User: What surface does the nanobody cover on this target, a GCN5-related N-acetyltransferase from Haliscomenobacter?

The target sequence is: MIRIERVFPKDILTLQKVVKETYLPYFRYLWHDEGKAYLAAMNDLFVLNQHLQNPFNQYYFACNEQGEILGYLKIILFAPVPEEDLPLALCIDKLYLYEAARGKGIGKALMNFAETKAREEDPQINCLWLRVMDSNPYNLDFYAKHGFNVLHKRWLDLPQMKEEYRGILTMVKKI

The starting nanobody is: QVQLQESGGGLVQPGGSLRLSCAASGTTIKDHFMGWYRQAPGKERELVASIELFGGKLYAESVEGRFTISRDNVKNTLYLQMNSLKPEDTAMYYCRDFWDGSWGQGTQVTVSS

This is the structural model for those sequences.
Amino acid sequence: MIRIERVFPKDILTLQKVVKETYLPYFRYLWHDEGKAYLAAMNDLFVLNQHLQNPFNQYYFACNEQGEILGYLKIILFAPVPEEDLPLALCIDKLYLYEAARGKGIGKALMNFAETKAREEDPQINCLWLRVMDSNPYNLDFYAKHGFNVLHKRWLDLPQMKEEYRGILTMVKKI
Amino acid sequence: QVQLQESGGGLVQPGGSLRLSCAASGTTIKDHFMGWYRQAPGKERELVASIELFGGKLYAESVEGRFTISRDNVKNTLYLQMNSLKPEDTAMYYCRDFWDGSWGQGTQVTVSS
């Protein structure tokens, strides 16, 4: 049994630790610098604090019965799908698990939580969307099996990222 | 090597508007995580607006609803539209590329009657 708990500003140092620990082991290979610039940018305390103070940026920990953190979810409410006229959407911005938590249905539980959150927030929210690297067939297959369809693809213009990994897909699930 | 050049600062009366520009060279800034900071005399630099990897925009509470960050990929330029300016907005404004830690030299904004 897992619990999904909202992260608040008081938890910011724990969040910073979890973000680093769930990202680097699995995604450092995307970057020429092994993810150093990514973490310096995305895991900066000022940036995390701004996220936590915005009521539409919501972080959640997935926890086991012992209170151990298994992974986290970040959602953005009322985040329009890029390049589309779909203003009432929820973005699944980040969904990361520790390795020991993979393959145990926790990712599905976080996805279902995000969908439920969208419905509870505003019944006019009619889709979920996310981005996934085109070079990550496991994650692409995971989201496809959960009802997401590729909407469009583009190339990231990020010289810090290895060239072969710069393709990114926007996927949408209508709800 | 990324180089950032801010412009568009100046003296303006309370309630006025300014648009700051940050021209980038040495890289394209499309998809870069970038932000605008400001520093008033005797205070630490504070982040006032950012545009994240994938386009999400965040604002400090003190400027929410008044400032708008945007990016023009053709001109390779980051913007900060500042409306309803207050004396408290008086500061040196800096553009930053979070990816390599680059800062511009800054542009002064002074709001006074």
């Amino acid at each position: 049994m897992i619990r999904i708990e909202r992260v608040f500003p008081k938890d910011i140092l724990t969040l910073q630790k979890v973000v680093k620990e769930t990202y680097l082991p699995y995604f450092r290979y995307l970057w020429h610098d092994e993810g150093k610039a990514y973490l310096a940018a995305m895991n900066d305390l000022f940036v995390l604090n701004q996220h936590l103070q915005n009521p539409f940026n919501q972080y959640y920990f997935a926890c086991n019965e012992q209170g151990e953190i298994l992974g986290y979810l970040k959602i953005i409410l009322f985040a329009p799908v890029p390049e589309e006229d779909l203003p009432l959407a929820l973005c699944i911005d980040k969904l990361y698990l520790y390795e020991a938590a993979r393959g145990k249905g926790i990712g599905k539980a976080l996805m279902n939580f995000a969908e439920t959150k969208a419905r509870e927030e505003d019944p006019q929210i009619n889709c979920l969307w996310l981005r996934v690297m085109d070079s990550n067939p496991y994650n692409l297959d995971f989201y496809a099996k959960h009802g997401f369809n590729v909407l469009h693809k583009r190339w990231l213009d990020l010289p810090q990222m290895k060239e072969e990994y710069r393709g990114i897909l926007t996927m949408v699930k209508k709800i | 090597q990324v180089q950032l050049q801010e412009s568009g600062g100046g003296l303006v009366q309370p309630g006025g508007s300014l648009r700051l520009s940050c021209a980038a060279s040495g890289t394209t800034i499309k998809d870069h995580f970038m932000g605008w900071y400001r520093q008033a005399p005797g205070k630490e630099r504070e982040l006032v607006a950012s545009i994240e990897l994938f386009g999400g925009k965040l604002y400090a509470e003190s400027v929410e609803g008044r400032f708008t960050i945007s990016r023009d990929n053709v001109k390779n330029t980051l913007y900060l539209q500042m409306n309803s300016l207050k004396p408290e907005d008086t500061a040196m404004y800096y553009c930053r590329d979070f990816w390599d830690g680059s800062w511009g030299q800054g542009t002064q904004v002074t709001v006074s009657s």

Advisor: The modelled site spans helices, several strands and their neighboring loops, mixing hydrophobic side chains with polar and charged ones. All structures and binding effects here are computational estimates, which only experiments could confirm. Residues are numbered sequentially along each chain, without an antibody numbering scheme. Each candidate is compared with the parent sequence, meaning the best design so far.

User: What does F33L do in the binder's CDR1?

Advisor: The calculation disfavors it. Leucine keeps the position hydrophobic but gives up the broad aromatic face of phenylalanine. Neither the starting design nor this candidate has a dependable modelled placement on the target, so the loss cannot be traced to a contact. Phe33 stays.

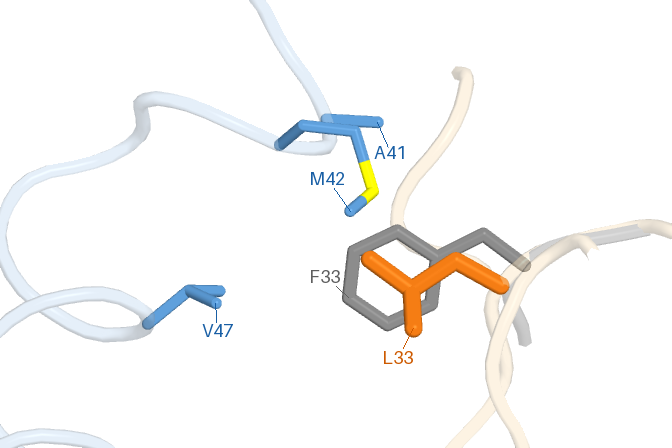
F33L is shown near target Ala41, Met42 and Val47, with the old side chain gray, the new one orange and the target's residues blue. These views use one predicted model apiece and draw its polar contacts as dashes; the description keeps to bonds found in a majority of the models.

User: And H32K, next door?

Advisor: The predicted effect is neutral. A flexible, positively charged lysine replaces the histidine ring, but the binder's position remains uncertain with either. The parent sequence keeps His32.

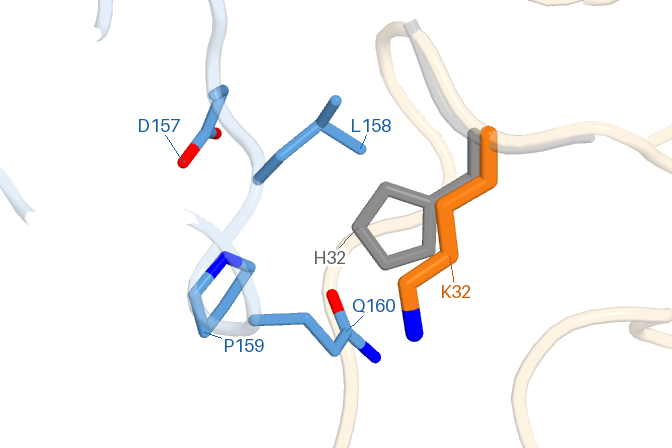
H32K is shown with target Asp157, Leu158, Pro159 and Gln160.

User: How does W99N fare in CDR3?

Advisor: It is predicted to be harmful. A small polar amide offers much less surface to bury than tryptophan, which may matter, although there is no reliable complex in which to check that. Trp99 is retained.

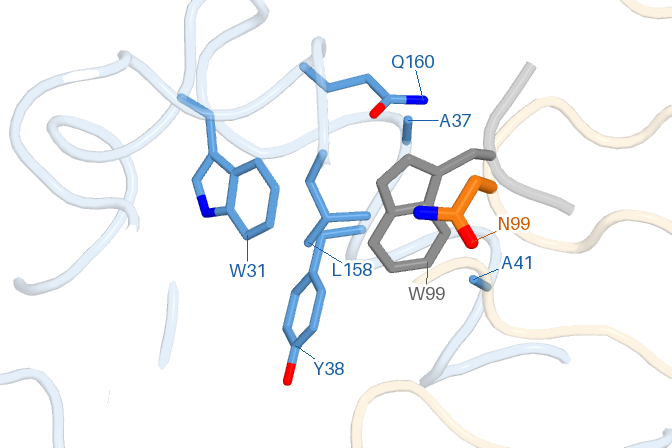
W99N is shown with target Trp31, Ala37, Tyr38, Ala41, Leu158 and Gln160.

User: What about E52W in CDR2?

Advisor: That is a predicted loss. The replacement removes a negative charge and adds a bulky ring system. With the binding arrangement still unresolved, contacts cannot say which change matters, and Glu52 remains.

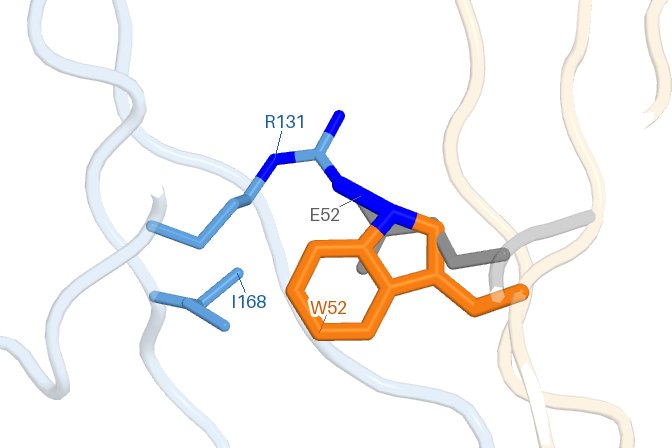
E52W is shown near target Arg131 and Ile168, with the old binder laid onto the new pose.

User: What happens with E52K at the same position?

Advisor: This too is disfavored by the calculation. Lysine is long and flexible like glutamate but has the opposite charge. Both replacements remove the carboxylate, suggesting that it is useful, though neither gives a trustworthy pose. The parent sequence is unchanged.

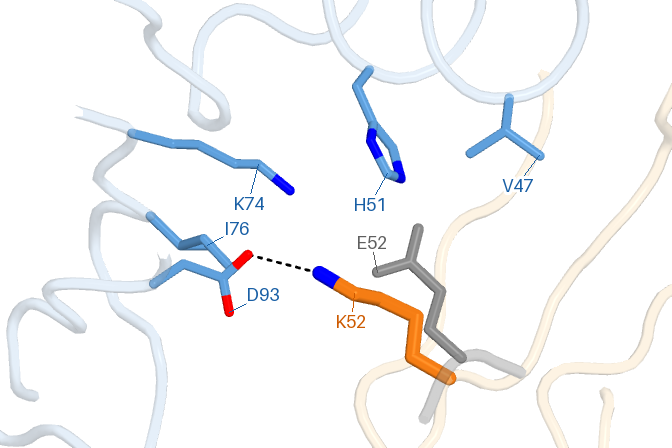
E52K is shown with target Val47, His51, Lys74, Ile76 and Asp93.

User: How about D31Q in CDR1?

Advisor: The predicted effect is negative. Glutamine can still form hydrogen bonds, but it is longer than aspartate and uncharged. The placement is again too uncertain for a structural explanation, and the binder keeps Asp31.

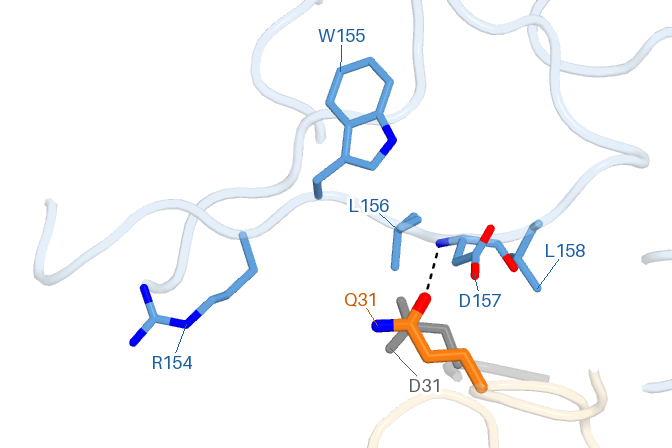
D31Q is shown with target Arg154, Trp155, Leu156, Asp157 and Leu158.

User: What comes of K30S+K57T, in CDR1 and CDR2?

Advisor: The pair brings a large predicted gain, and the binder now settles into a credible pose. Its Ser30 lies against target Asp157 and forms a hydrogen bond with it, while its Thr57 only grazes target Ile76, Ala79 and Pro80.

Two long, positively charged side chains give way to short hydroxyl-bearing ones, which may let the loops fit more closely. The old lysines have no reliable contacts to compare, and neither replacement appears alone, so the credit belongs to the pair. Both enter the parent sequence.

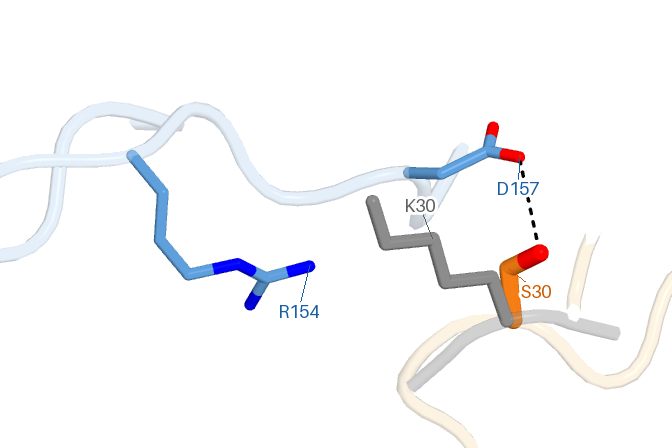
The K30S replacement is shown with target Arg154 and Asp157.

User: On that background, what does T28R do?

Advisor: It is predicted to be helpful. In CDR1, the binder's Thr28 hardly reaches target Asp157, whereas Arg28 forms a salt bridge with it. A long, positive side chain suits an acidic loop residue at this distance, which plausibly explains the improvement. Arg28 is carried forward.

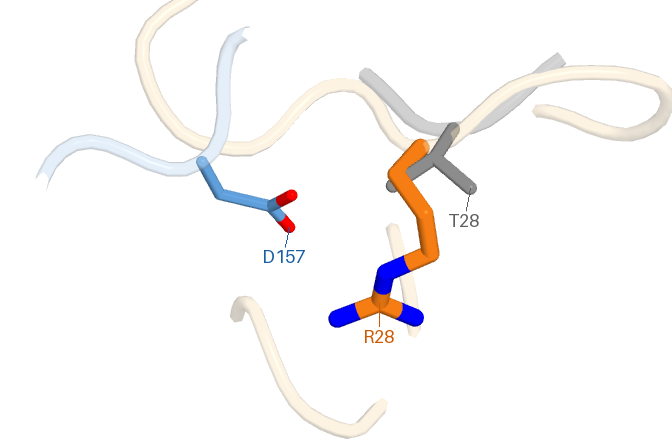
T28R is shown with target Asp157.

User: What is the result of G56P in CDR2?

Advisor: The calculation strongly disfavors it. The binder's Gly56 only brushes target Ile76, Cys91 and Trp129, while proline rests against all of these and Ala79. Binder Leu47 also gains contact with target Gln50.

The rest of CDR2 changes, however. Binder Leu53 leaves target Met42 for Leu156 and Leu158, and binder Phe54 loses both its backbone hydrogen bond and its packing with target Arg131. Proline restricts the backbone far more than glycine does, so the likely cost is a distorted loop that the extra local contact cannot repay. Gly56 stays.

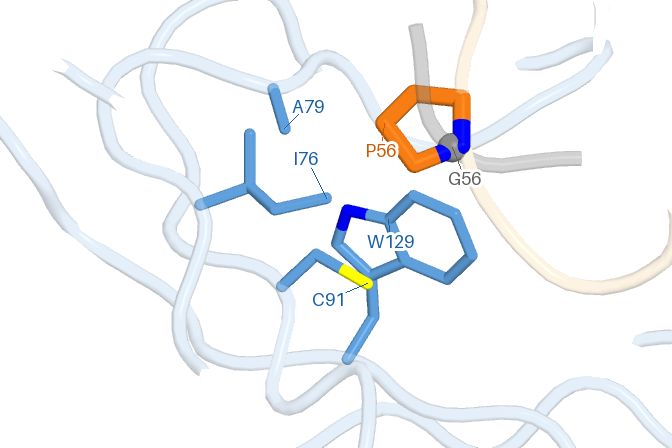
G56P is shown with target Ile76, Ala79, Cys91 and Trp129.

User: And F98N in CDR3?

Advisor: The predicted effect is strongly positive. Phenylalanine and asparagine both sit against target Val47, so the local contact explains little. The differences lie elsewhere: binder Arg96 gains a salt bridge with target Asp44, binder Trp99 reaches target Leu158, and framework Leu47 meets target Gln50.

One reading is that the smaller side chain lets CDR3 and the nearby framework seat better, even though its own partner is hydrophobic. Asn98 joins the parent sequence.

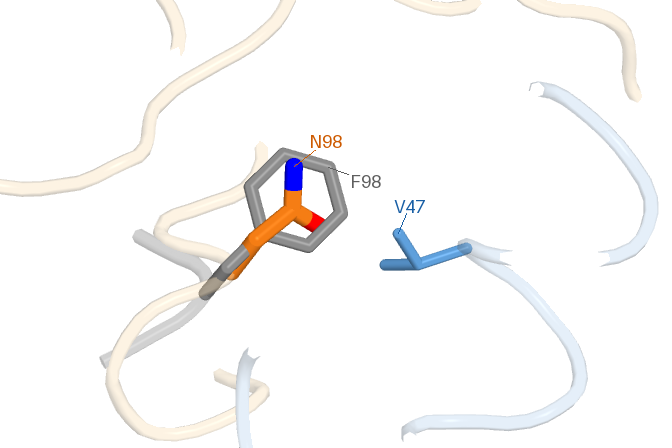
F98N is shown with target Val47.

User: Returning to CDR1, how does F33I do?

Advisor: It gives a large predicted loss. The binder's Phe33 lies across target Met42 and Val47, whereas isoleucine contacts Ala41 and Met42 and lets go of Val47. Binder Tyr37 picks up target Gln50, but binder Glu52 loses its salt bridge to target Lys74 and its contact with Ile76, and binder Phe54 comes away from target Leu156.

Since leucine is also disfavored here, hydrophobicity alone seems insufficient. The flat ring probably spans this helical patch in a way that also keeps CDR2 in place. Phe33 is kept.

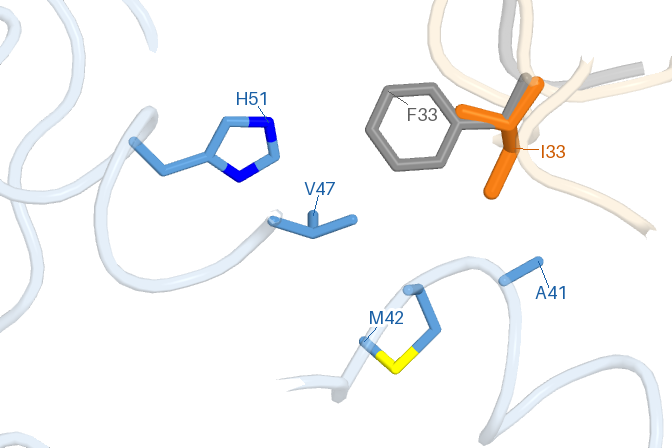
F33I is shown with target Ala41, Met42, Val47 and His51.

User: What does the calculation make of E52D?

Advisor: It is predicted to be very harmful. The binder's Glu52 hydrogen-bonds to target His51, forms a salt bridge with Lys74 and rests against Ile76, while lying near the like-charged Asp93. Aspartate, one methylene shorter, loses the favorable interactions yet remains close to Asp93. Binder Leu58 also shifts from target Asn54 and Phe56 toward His51.

Together with the tryptophan and lysine results, this suggests that the position needs both a negative charge and the reach to deliver it. The parent sequence retains Glu52.

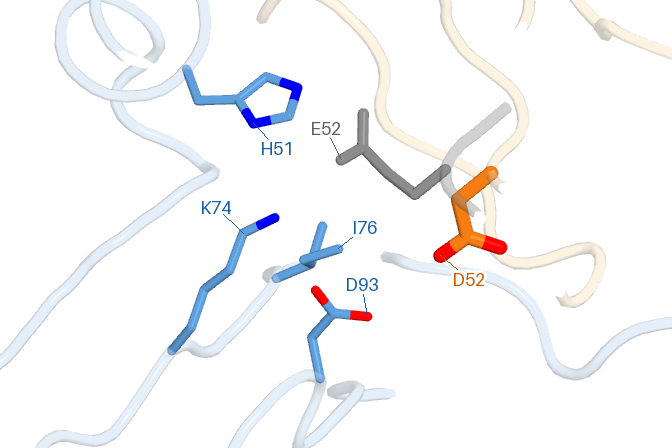
E52D is shown with target His51, Lys74, Ile76 and Asp93.

User: How does D31L+N98I turn out, in CDR1 and CDR3?

Advisor: The predicted effect is strongly negative, and the model no longer places the binder reliably. In the parent sequence, binder Asp31 forms a salt bridge with target Arg154, hydrogen-bonds to the backbone of Asp157 and nestles against Leu156 and Leu158. Binder Asn98 touches target Val47.

Leucine cannot make those polar interactions, and the earlier loss with glutamine is consistent with a need for the charge. Branched isoleucine might also disturb CDR3, so the blame cannot be divided between them. Neither replacement is adopted.

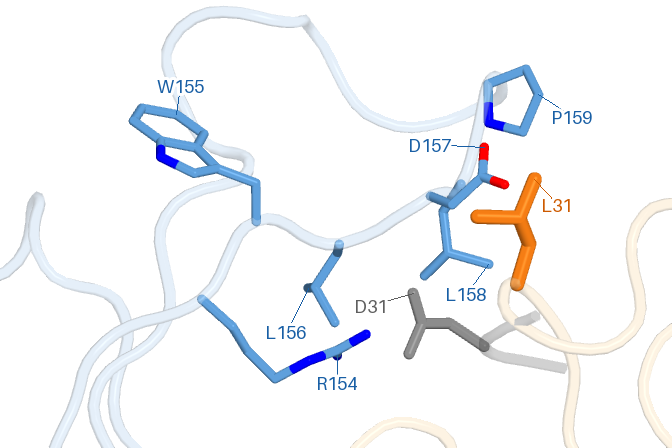
D31L is shown with target Arg154, Leu156, Asp157 and Leu158, with the variant laid onto the earlier design's pose.

User: What about R28K+S30N, both in CDR1?

Advisor: This combination is predicted to be harmless, with no clear benefit. Binder Lys28 makes only glancing contact with target Asp157, giving up arginine's salt bridge, while Asn30 preserves the hydrogen bond and close contact that serine has with the same residue.

The salt bridge therefore seems dispensable in this combination, although offsetting effects of the two replacements cannot be excluded. Arg28 and Ser30 remain.

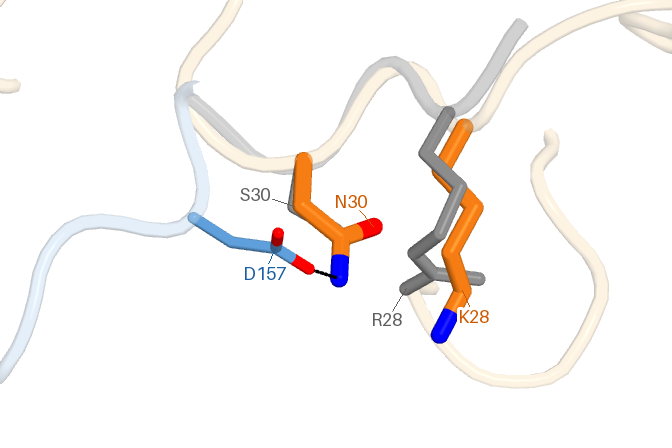
R28K+S30N is shown with target Asp157.

User: How does F54Y compare in CDR2?

Advisor: The calculation finds little to choose between them. Like the binder's Phe54, tyrosine makes a backbone hydrogen bond to target Arg131 and lies against Arg131 and Ile168, though it loses contact with Leu156. The shared ring and backbone interaction probably do most of the work, with no net return from the added hydroxyl. Phe54 stays.

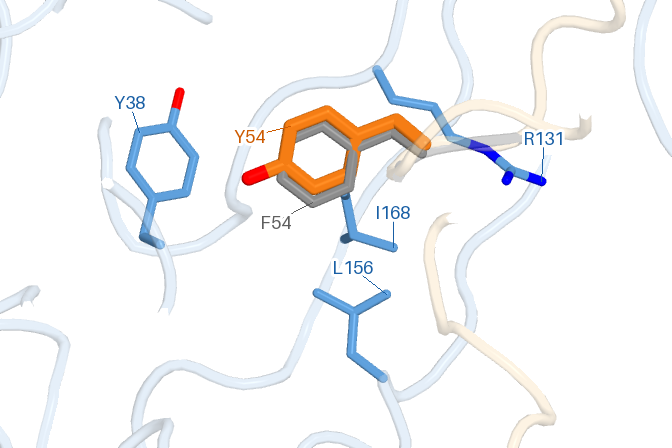
F54Y is shown with target Tyr38, Arg131, Leu156 and Ile168.

User: And N98K in CDR3?

Advisor: It is heavily disfavored by the calculation. The binder's Asn98 sits snugly against target Val47, but lysine only skims Val47 and Ala41. The salt bridge from binder Arg96 to target Asp44 disappears, as do the contacts of binder Trp99 with target Leu158 and of binder Phe54 with target Arg131.

The Arg96 and Trp99 interactions are also absent with phenylalanine here, suggesting that a bulky or long side chain unsettles CDR3. A positive charge beside this hydrophobic patch may add to the cost. Asn98 is retained.

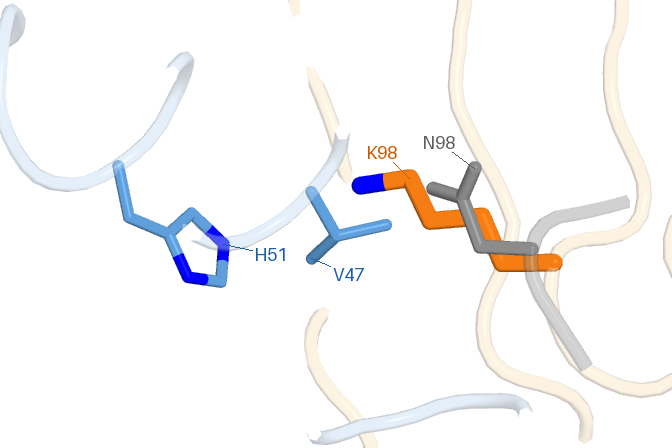
N98K is shown with target Val47 and His51.

User: Which design comes out best overall?

Advisor: The one carrying T28R+K30S+K57T+F98N, which has a confidently modelled interface and is predicted to bind far better than the start.

Its sequence is: QVQLQESGGGLVQPGGSLRLSCAASGTRISDHFMGWYRQAPGKERELVASIELFGGTLYAESVEGRFTISRDNVKNTLYLQMNSLKPEDTAMYYCRDNWDGSWGQGTQVTVSS

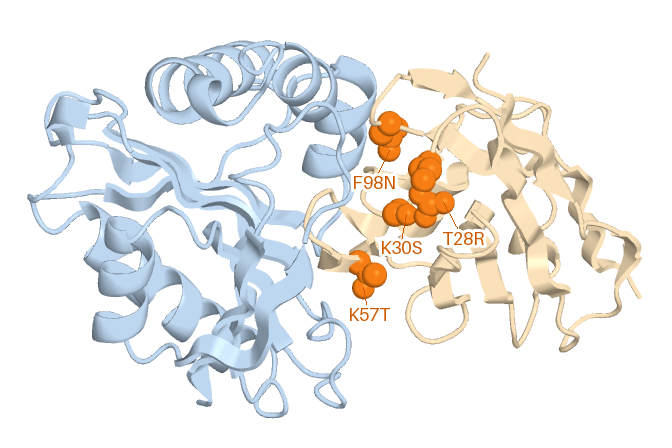
The whole final complex is shown with the target pale blue, the binder pale orange and the side chains that differ from the start as orange spheres.

User: What does this target want from a binder?

Advisor: The predictions favor hydrophobic coverage of its helices, bordered by well-placed polar groups. The binder's Phe33 spans target Met42 and Val47, and its Trp99 covers target Trp31, Ala37, Tyr38, Ala41, Leu158 and Gln160. Both positions appear to need large aromatic side chains. At binder position 54, either phenylalanine or tyrosine suits target Arg131 and Ile168.

Among charged groups, the predictions favor binder Asp31 facing target Arg154 and the full length of binder Glu52 reaching target His51 and Lys74. Target Asp157 is well served by binder Arg28 and Ser30, with lysine and asparagine tolerated as a pair. A compact Asn98 appears to let binder Arg96 pair with target Asp44. Binder Tyr37, Leu47, Leu53, Leu58, Tyr59, Glu61, Glu64 and Trp103 extend the modelled interface, but their preferences are untested.

On the binder, the predictions argue against shrinking the rings at 33 and 99, removing the acids at 31 and 52, shortening Glu52, putting proline in place of Gly56, keeping lysines at both 30 and 57, and placing phenylalanine or lysine at 98. They favor side chains that preserve the fit of the surrounding loops, even over those that make more contact of their own.